A minibinder against an Actinomycetes DUF2188 domain-containing protein

The starting design is a helical minibinder of 93 residues that lays its second and third helices against a DUF2188 domain-containing protein from Actinomycetes.

Target sequence: MTWYWRFLDPDGELMKDDDGGPAGRGVEFPTQSDAESWIGEHWRHLAESGVDSVILYEDERQVYGPMSLQPPE

Starting binder sequence: NEEEGEEEAEEKELREIVENPIFLNFLRLLETIKSKEEVEKRISTLVNMIKKLASSKKVKELAKEELIKAVKKYKKPDVDVDVEKVINEKFNQ

Predicted structure:
């Protein structure tokens, strides 16, 4: 079971790295808690890099998202 | 007032923690949780976020108090969790 994030730009498009694969493809977590701790620590850097929202996956299952990196209120 | 300037910096840091969009989204997810075990897991995640983000013991204590209030607000009322006890225990680990 592998947990990871996928990143969407302001247009809702999947962000890609230089190789054409999904941005963040090499960053994986063994548990949901680890993935959630990581995003809470790094969200500002991601937002500054152009990430508008994030989706959490477990293997091929979308667990939740898109979750906006802008304040909901 | 030198103490007044320090309090403003602490309030700014506190707001940056509790207004963090990830923190807020994880709080809202509590509205959907029906099991005591899952509520406690979400609390652990939120506590760990505060521990990593707060730069001082004072800000950590302030954020803890805000977390207690927020969990009581968002948690389903029929899920029987002693919010203050669980949060205090997680902070002391």
């Amino acid at each position: 079971m592998t947990w990871y994030w996928r990143f969407l730009d302001p247009d809702g498009e999947l962000m890609k790295d230089d190789d054409g694969g999904p941005a963040g493809r090499g960053v994986e977590f063994p548990t949901q808690s680890d993935a959630e701790s990581w995003i809470g620590e790094h969200w500002r850097h991601l937002a500054e890099s152009g990430v508008d929202s994030v989706i959490l996956y477990e293997d091929e299952r979308q667990v939740y998202g898109p979750m906006s990196l802008q304040p909901p209120e | 007032n030198e103490e007044e300037g320090e309090e403003e910096a602490e309030e700014k840091e506190l707001r940056e923690i509790v207004e963090n969009p990830i923190f807020l989204n994880f709080l809202r997810l509590l509205e959907t949780i029906k099991s005591k075990e899952e509520v406690e897991k979400r609390i652990s995640t939120l506590v760990n976020m505060i521990k990593k983000l707060a730069s001082s013991k004072k800000v950590k204590e302030l954020a803890k108090e805000e977390l207690i209030k927020a969990v009581k607000k968002y948690k389903k009322p029929d899920v029987d969790v002693d919010v203050e006890k669980v949060i205090n225990e997680k902070f002391n680990q």

All structures and binding outcomes here are computational estimates, and none has been measured.

Binder Asn20, Pro21 and Ile22 gather around target Trp43 at the entrance to helix 2. Further along, binder Leu24 meets target Pro72, Asn25 and Phe26 lie against target Met67, and Leu29 reaches target Tyr64. Helix 3 faces the acidic side chains of a target helix, with binder Arg42 and Thr45 at target Glu36 and binder Lys52 at target Glu41. Each variant is made from the best binder so far, called the reference.

Variant 1. Glu16 to Arg is combined with Asn25 to Trp. Glu16 has no lasting contact with the target, while Asn25 rests on target Met67. Predicted binding is weaker, and the binder can no longer be placed reliably. The indole may be too large for the space beside Met67, though the effects of the two changes cannot be separated.

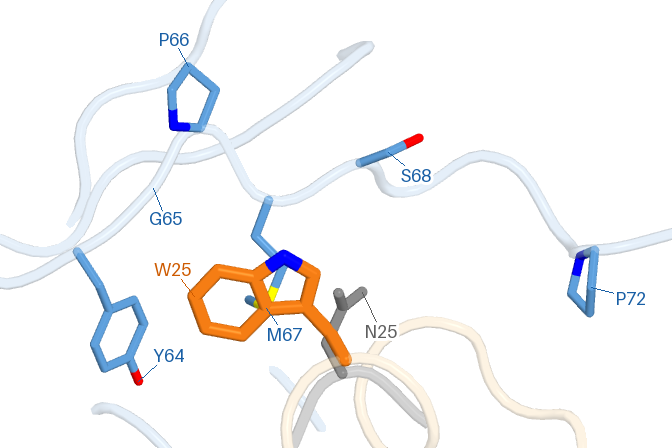
Binder Asn25 to Trp, with the old side chain gray, the new one orange and target residues, including Met67, Ser68 and Pro72, blue. Each close-up shows one of several predicted models, with close polar atoms joined by dashes; the text counts only contacts that most of the models share.

Variant 2. Arg42 to Glu reverses the charge of a residue that forms a salt bridge with target Glu36. Computed binding goes down, and no dependable binding arrangement emerges. The likely cause is that an attractive pair has become two carboxylates that repel each other.

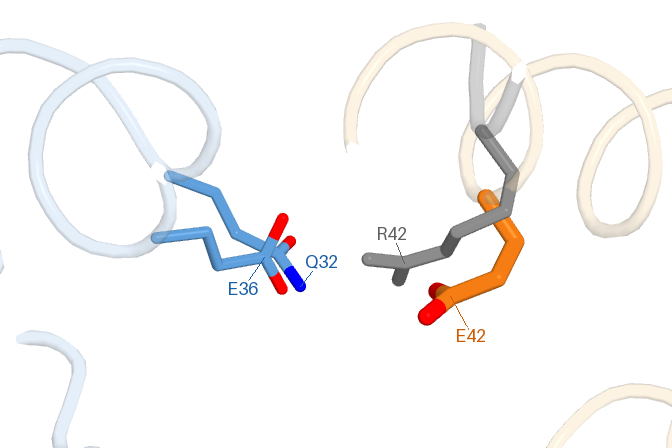
Binder Arg42 to Glu, beside target Gln32 and Glu36.

Variant 3. Phe26 to Lys replaces a ring lying against target Glu36 and Met67. Predicted binding is about the same, so the reference stays. The lysine forms a salt bridge with Glu36, and the binder shifts: its Glu16 and Glu19 pair with target Arg44, while its Asn20 leaves target Trp43. New ionic contacts seem to offset the lost packing.

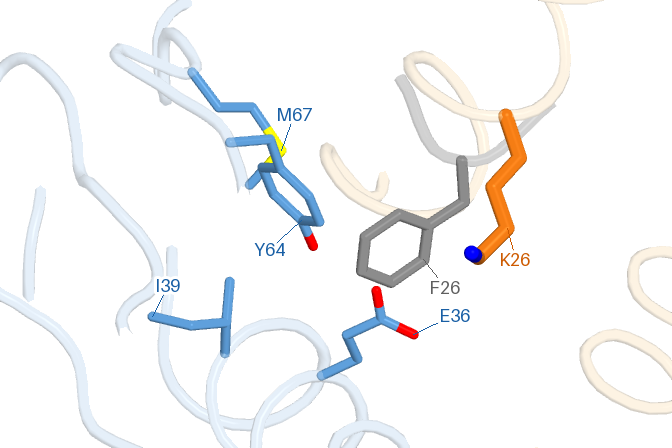
Binder Phe26 to Lys, among target Glu36, Ile39, Tyr64 and Met67.

Variant 4. Asn25 to Met alters the contact with target Met67, and Tyr74 to Arg alters a helix 4 position with no steady partner. The variant is level with the reference by the score and is not kept. Met25 still lies on Met67, and Arg74 stays unengaged. Helix 3 gains contacts with target Ser33 and Ser37 while binder Asn20 loses target Trp43, perhaps an even trade.

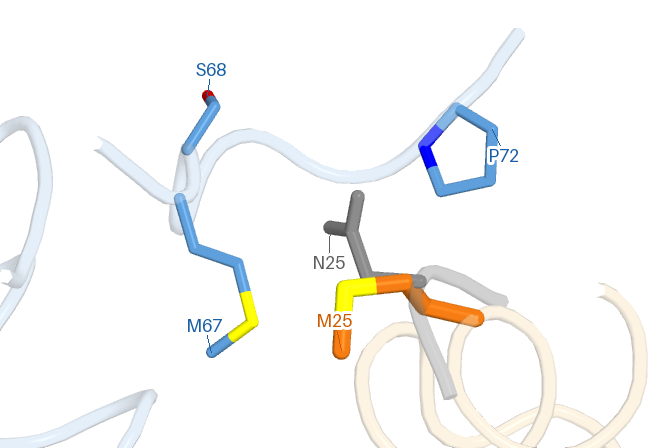
Binder Asn25 to Met, near target Met67, Ser68 and Pro72.

Variant 5. Glu16 to Lys reverses a charge on helix 1, at a position that makes no regular contact with the target. Computed binding hardly moves, and the starting design remains the reference. The lysine finds no partner either, which suggests that this charge matters little, even though binder Asn20 and Ile22 give up some contact.

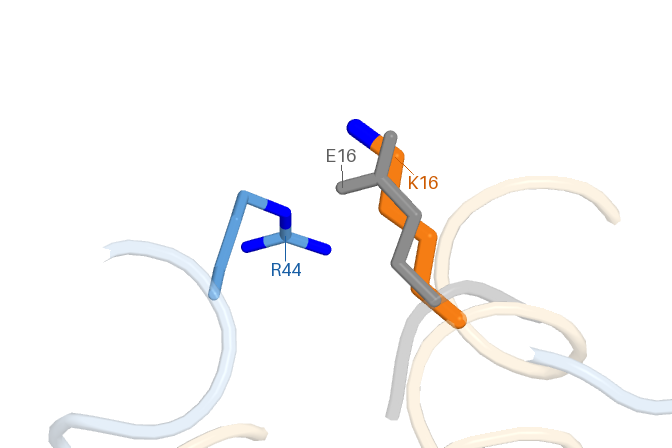
Binder Glu16 to Lys, with target Arg44.

Variant 6. Arg42 to Gln puts a neutral amide in place of the cation paired with target Glu36. This is expected to be a weaker binder, and its position on the target becomes uncertain. Since glutamine brings no negative charge, repulsion is probably only part of the story in variant 2. Losing the salt bridge appears costly in itself.

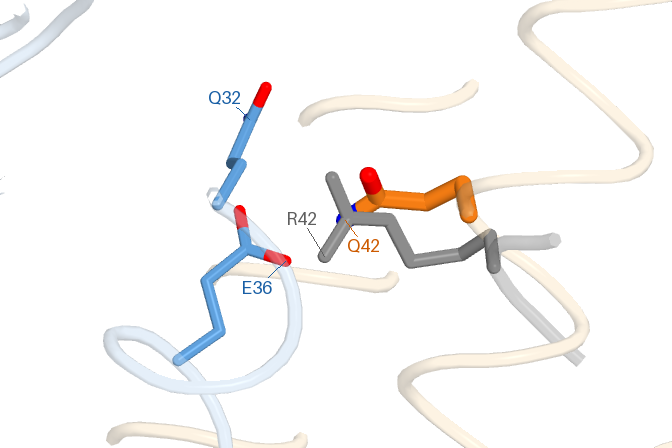
Binder Arg42 to Gln, beside target Gln32 and Glu36.

Variant 7. Ile22 to Leu reshapes a side chain nestled among target Ile39, Gly40, Trp43 and Met67. The variant is inferior by the score and yields no trustworthy model of the complex. The two residues share size and hydrophobicity but branch at different carbons, so this patch probably discriminates by shape.

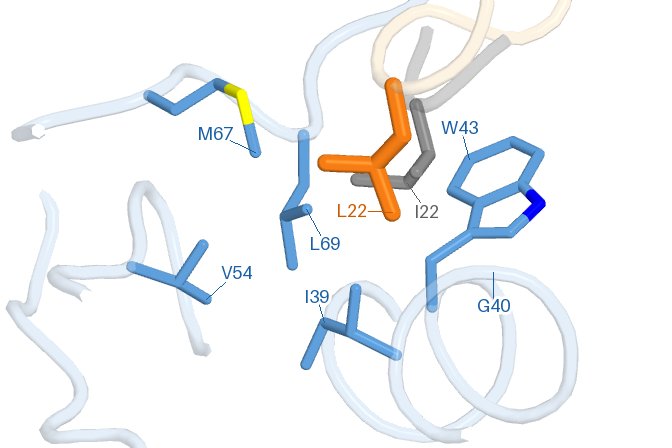
Binder Ile22 to Leu, among target Ile39, Gly40, Trp43, Met67 and Leu69.

Variant 8. Leu29 to Met changes the residue touching target Tyr64. Predicted binding is stronger, and this variant becomes the reference. Met29 touches the same tyrosine, and binder Asn20 loses its hydrogen bond to target Trp43, so the contacts alone do not explain the gain. A longer, unbranched chain with a polarizable sulfur may settle more comfortably against the ring.

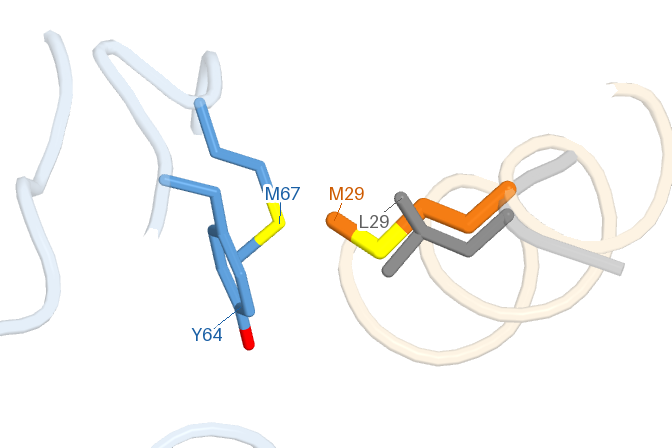
Binder Leu29 to Met, near target Tyr64 and Met67.

Variant 9. Leu14 to Tyr comes with Phe26 to Leu. Leu14 lies outside the interface, whereas Phe26 in this reference touches target Glu36, Tyr64 and Met67. Computed binding is essentially unchanged, and neither change is kept. Tyr14 stays clear of the target, and Leu26 holds only Glu36. Binder Met29 now reaches target Met67, possibly covering for the missing ring.

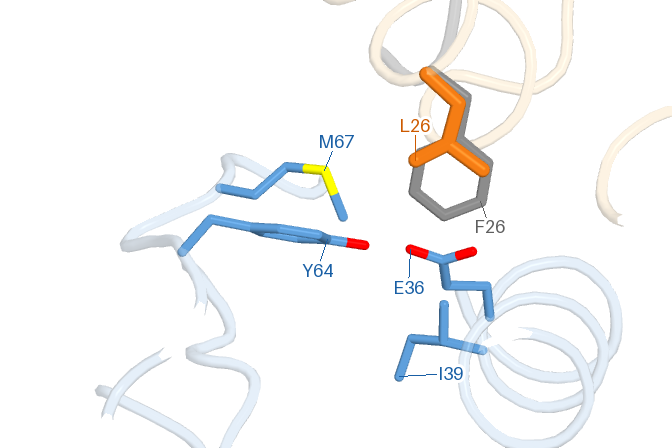
Binder Phe26 to Leu, among target Glu36, Ile39, Tyr64 and Met67.

Variant 10. Leu24 to Phe and Asn25 to Ile change neighbours on helix 2. Leu24 touches target Pro72, and Asn25 lies on target Met67 while hydrogen bonding to the backbone of target Ser68. Predicted binding is much weaker, with no reliable placement of the binder. Isoleucine's side chain cannot make that hydrogen bond, and phenylalanine may crowd the target loop, but either change or both could be responsible.

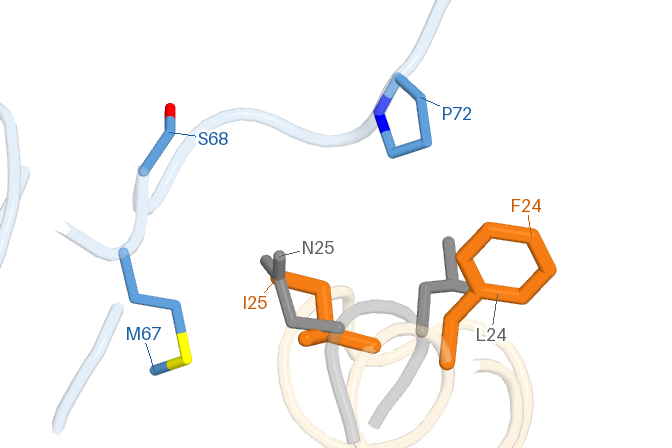
Binder Leu24 to Phe and Asn25 to Ile, with target Met67, Ser68 and Pro72.

Variant 11. Glu6 to Lys swaps a charge early in helix 1, away from the target. The score puts it on a par with the reference, which is retained. Lys6 makes no steady contact either, as one would expect this far from the interface.

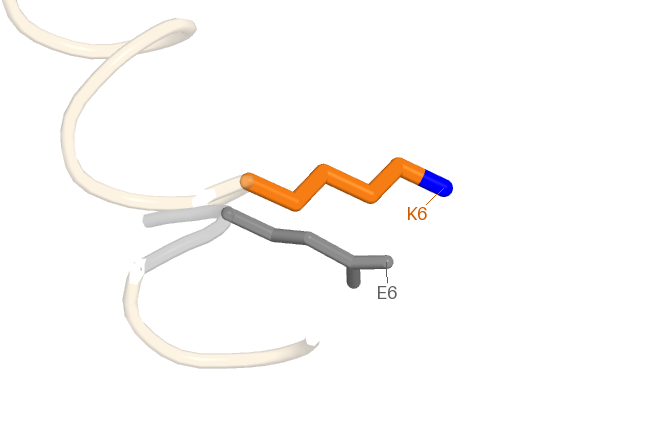
Binder Glu6 to Lys, with no target residue near enough to be drawn.

Variant 12. Arg42 to Lys changes the cation that pairs with target Glu36. Computed binding holds steady, and the reference keeps its arginine. Lys42 preserves the salt bridge, and binder Met49 comes to rest on target Gly40. Set beside the glutamate and glutamine results, this suggests that the site needs a positive charge on a long side chain, which either residue supplies.

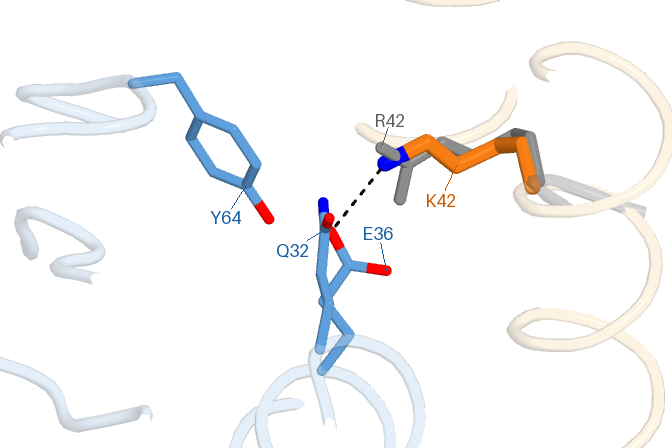
Binder Arg42 to Lys, with target Gln32, Glu36 and Tyr64.

Variant 13. Met29 to Leu restores the original residue against target Tyr64, and Lys34 to Pro alters a loop position with no regular target contact. The pair is inferior by the score. Leu29 still meets the tyrosine, and Pro34 has no partner. The drop agrees with the preference for methionine in variant 8, although stiffening the loop could also contribute.

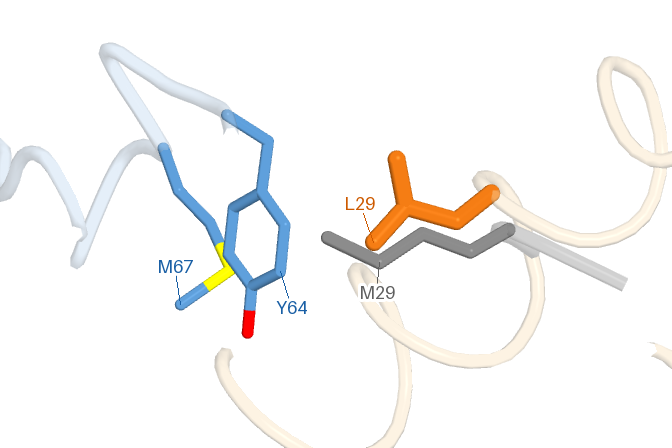
Binder Met29 to Leu, near target Tyr64 and Met67.

Variant 14. Arg42 to Glu returns, now in the design carrying Met29, where the arginine still pairs with target Glu36. Predicted binding is again weaker. This time the complex can be modelled, and Glu42 makes no lasting contact with the target. Whatever Met29 adds, it apparently cannot stand in for the salt bridge.

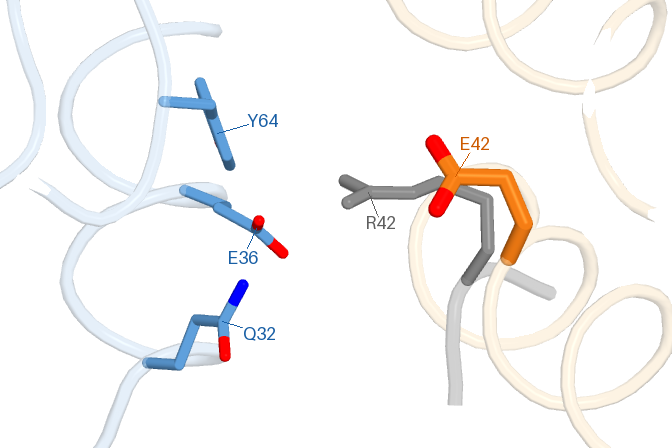
Binder Arg42 to Glu, with target Gln32, Glu36 and Tyr64.

Variant 15. Ile22 to Pro replaces the residue seated among target Ile39, Gly40, Trp43 and Met67. It is expected to bind about as well as the reference and is not carried forward. Proline keeps all those partners and adds target Leu69, while binder Phe26 gains target Ile39. A helix often accepts proline in its first turn, and the compact ring may fit where leucine's more distant branch does not.

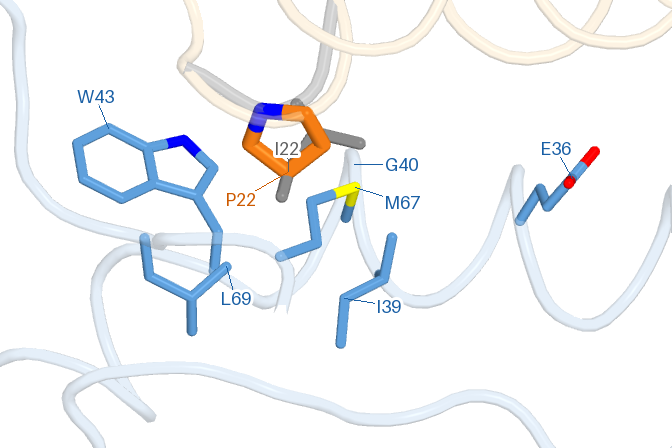
Binder Ile22 to Pro, among target Ile39, Gly40, Trp43, Met67 and Leu69.

Variant 16. Glu6 to Lys is paired with Thr45 to Asn. Glu6 is remote from the target, while Thr45 touches and hydrogen bonds to target Glu36. Computed binding goes up sharply, and both changes pass into the new reference. Asn45 keeps a hydrogen bond to Glu36 and also lies against target Ser33. Binder Leu53 gains target Glu41, though binder Asn20 and Pro21 lose some packing. Lys6 has no partner and made no difference alone in variant 11, so Asn45 is the likely cause. Its amide may span this polar stretch more easily than threonine's short hydroxyl arm.

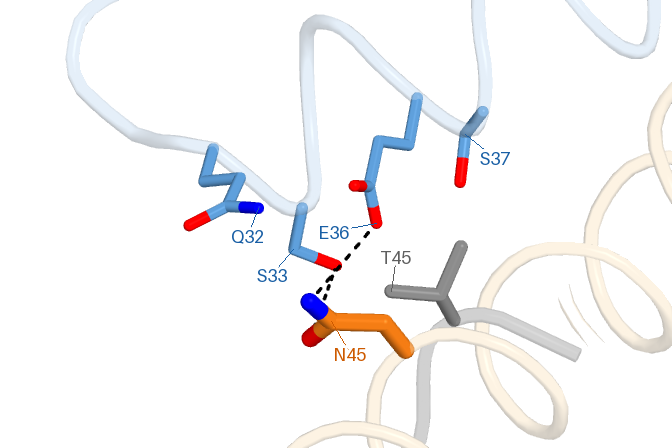
Binder Thr45 to Asn, beside target Gln32, Ser33, Glu36 and Ser37.

Variant 17. Lys41 to Arg accompanies Arg42 to His. Lys41 only grazes target Gln32, and Arg42 holds the salt bridge to target Glu36. The result is expected to be a far weaker binder. Arg41 takes over the bridge and His42 has no steady partner, while binder Phe26 loses target Tyr64 and binder Asn45 loses target Ser33. The changes are not tested separately, but reaching Glu36 from the neighbouring position may disturb the surrounding fit.

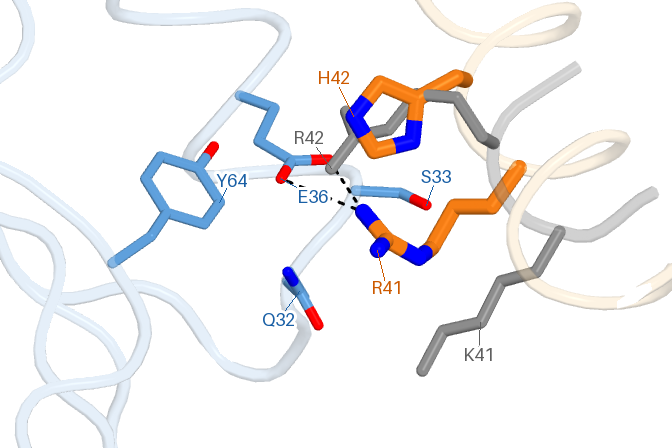
Binder Lys41 to Arg and Arg42 to His, with target Gln32, Ser33, Glu36 and Tyr64.

Variant 18. Phe26 to His puts a smaller, polar ring where phenylalanine touches target Glu36, Tyr64 and Met67. Computed binding goes down. His26 stays on Glu36 and hydrogen bonds to Tyr64 but leaves Met67. Lysine and leucine also lose Met67, in earlier references and without penalty, so that loss is not the whole explanation. Histidine may be costly to bury while offering neither lysine's salt bridge nor leucine's nonpolar surface.

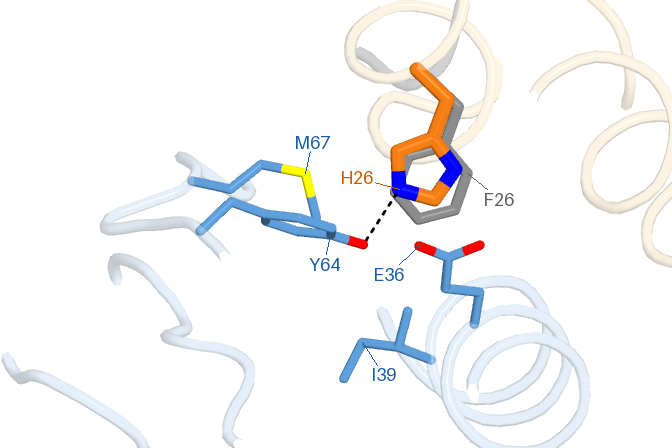
Binder Phe26 to His, among target Glu36, Ile39, Tyr64 and Met67.

The best design is variant 16, which differs from the start by Glu6 to Lys, Leu29 to Met and Thr45 to Asn. Its predicted binding is far stronger than that of the starting design, and its interface is modelled with confidence.

Final binder sequence: NEEEGKEEAEEKELREIVENPIFLNFLRMLETIKSKEEVEKRISNLVNMIKKLASSKKVKELAKEELIKAVKKYKKPDVDVDVEKVINEKFNQ

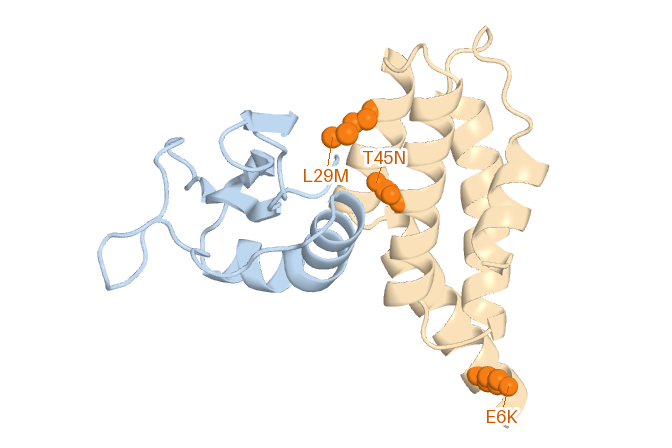
The whole final complex, with the target pale blue, the binder pale orange and the side chains that differ from the start as orange spheres.

The predictions favor a binder that meets two neighbouring surfaces of this target. On the polar one, target Glu36 calls for a long cation, arginine or lysine, at binder position 42. Asparagine is preferred to threonine at binder position 45, where it reaches both Glu36 and target Ser33. Binder Asn48, Met49, Lys52 and Leu53 extend the contact along the target helix from Ser33 to Glu41, although no variant tests them.

On the more hydrophobic surface, around target Trp43, Tyr64 and Met67, the predictions favor isoleucine or proline at binder position 22, next to the untested Pro21, and methionine at position 29. Phenylalanine serves at position 26, with lysine and leucine tolerated in earlier references. Binder Leu24 and Asn25 suit the target loop, and methionine also appears acceptable at 25, while the charge at positions 6 and 16 seems to matter little. The computed outcomes argue against removing or relocating the positive charge at 42, against leucine at 22 and against histidine at 26. They also discourage phenylalanine at 24 and tryptophan or isoleucine at 25, though that evidence comes only from paired changes.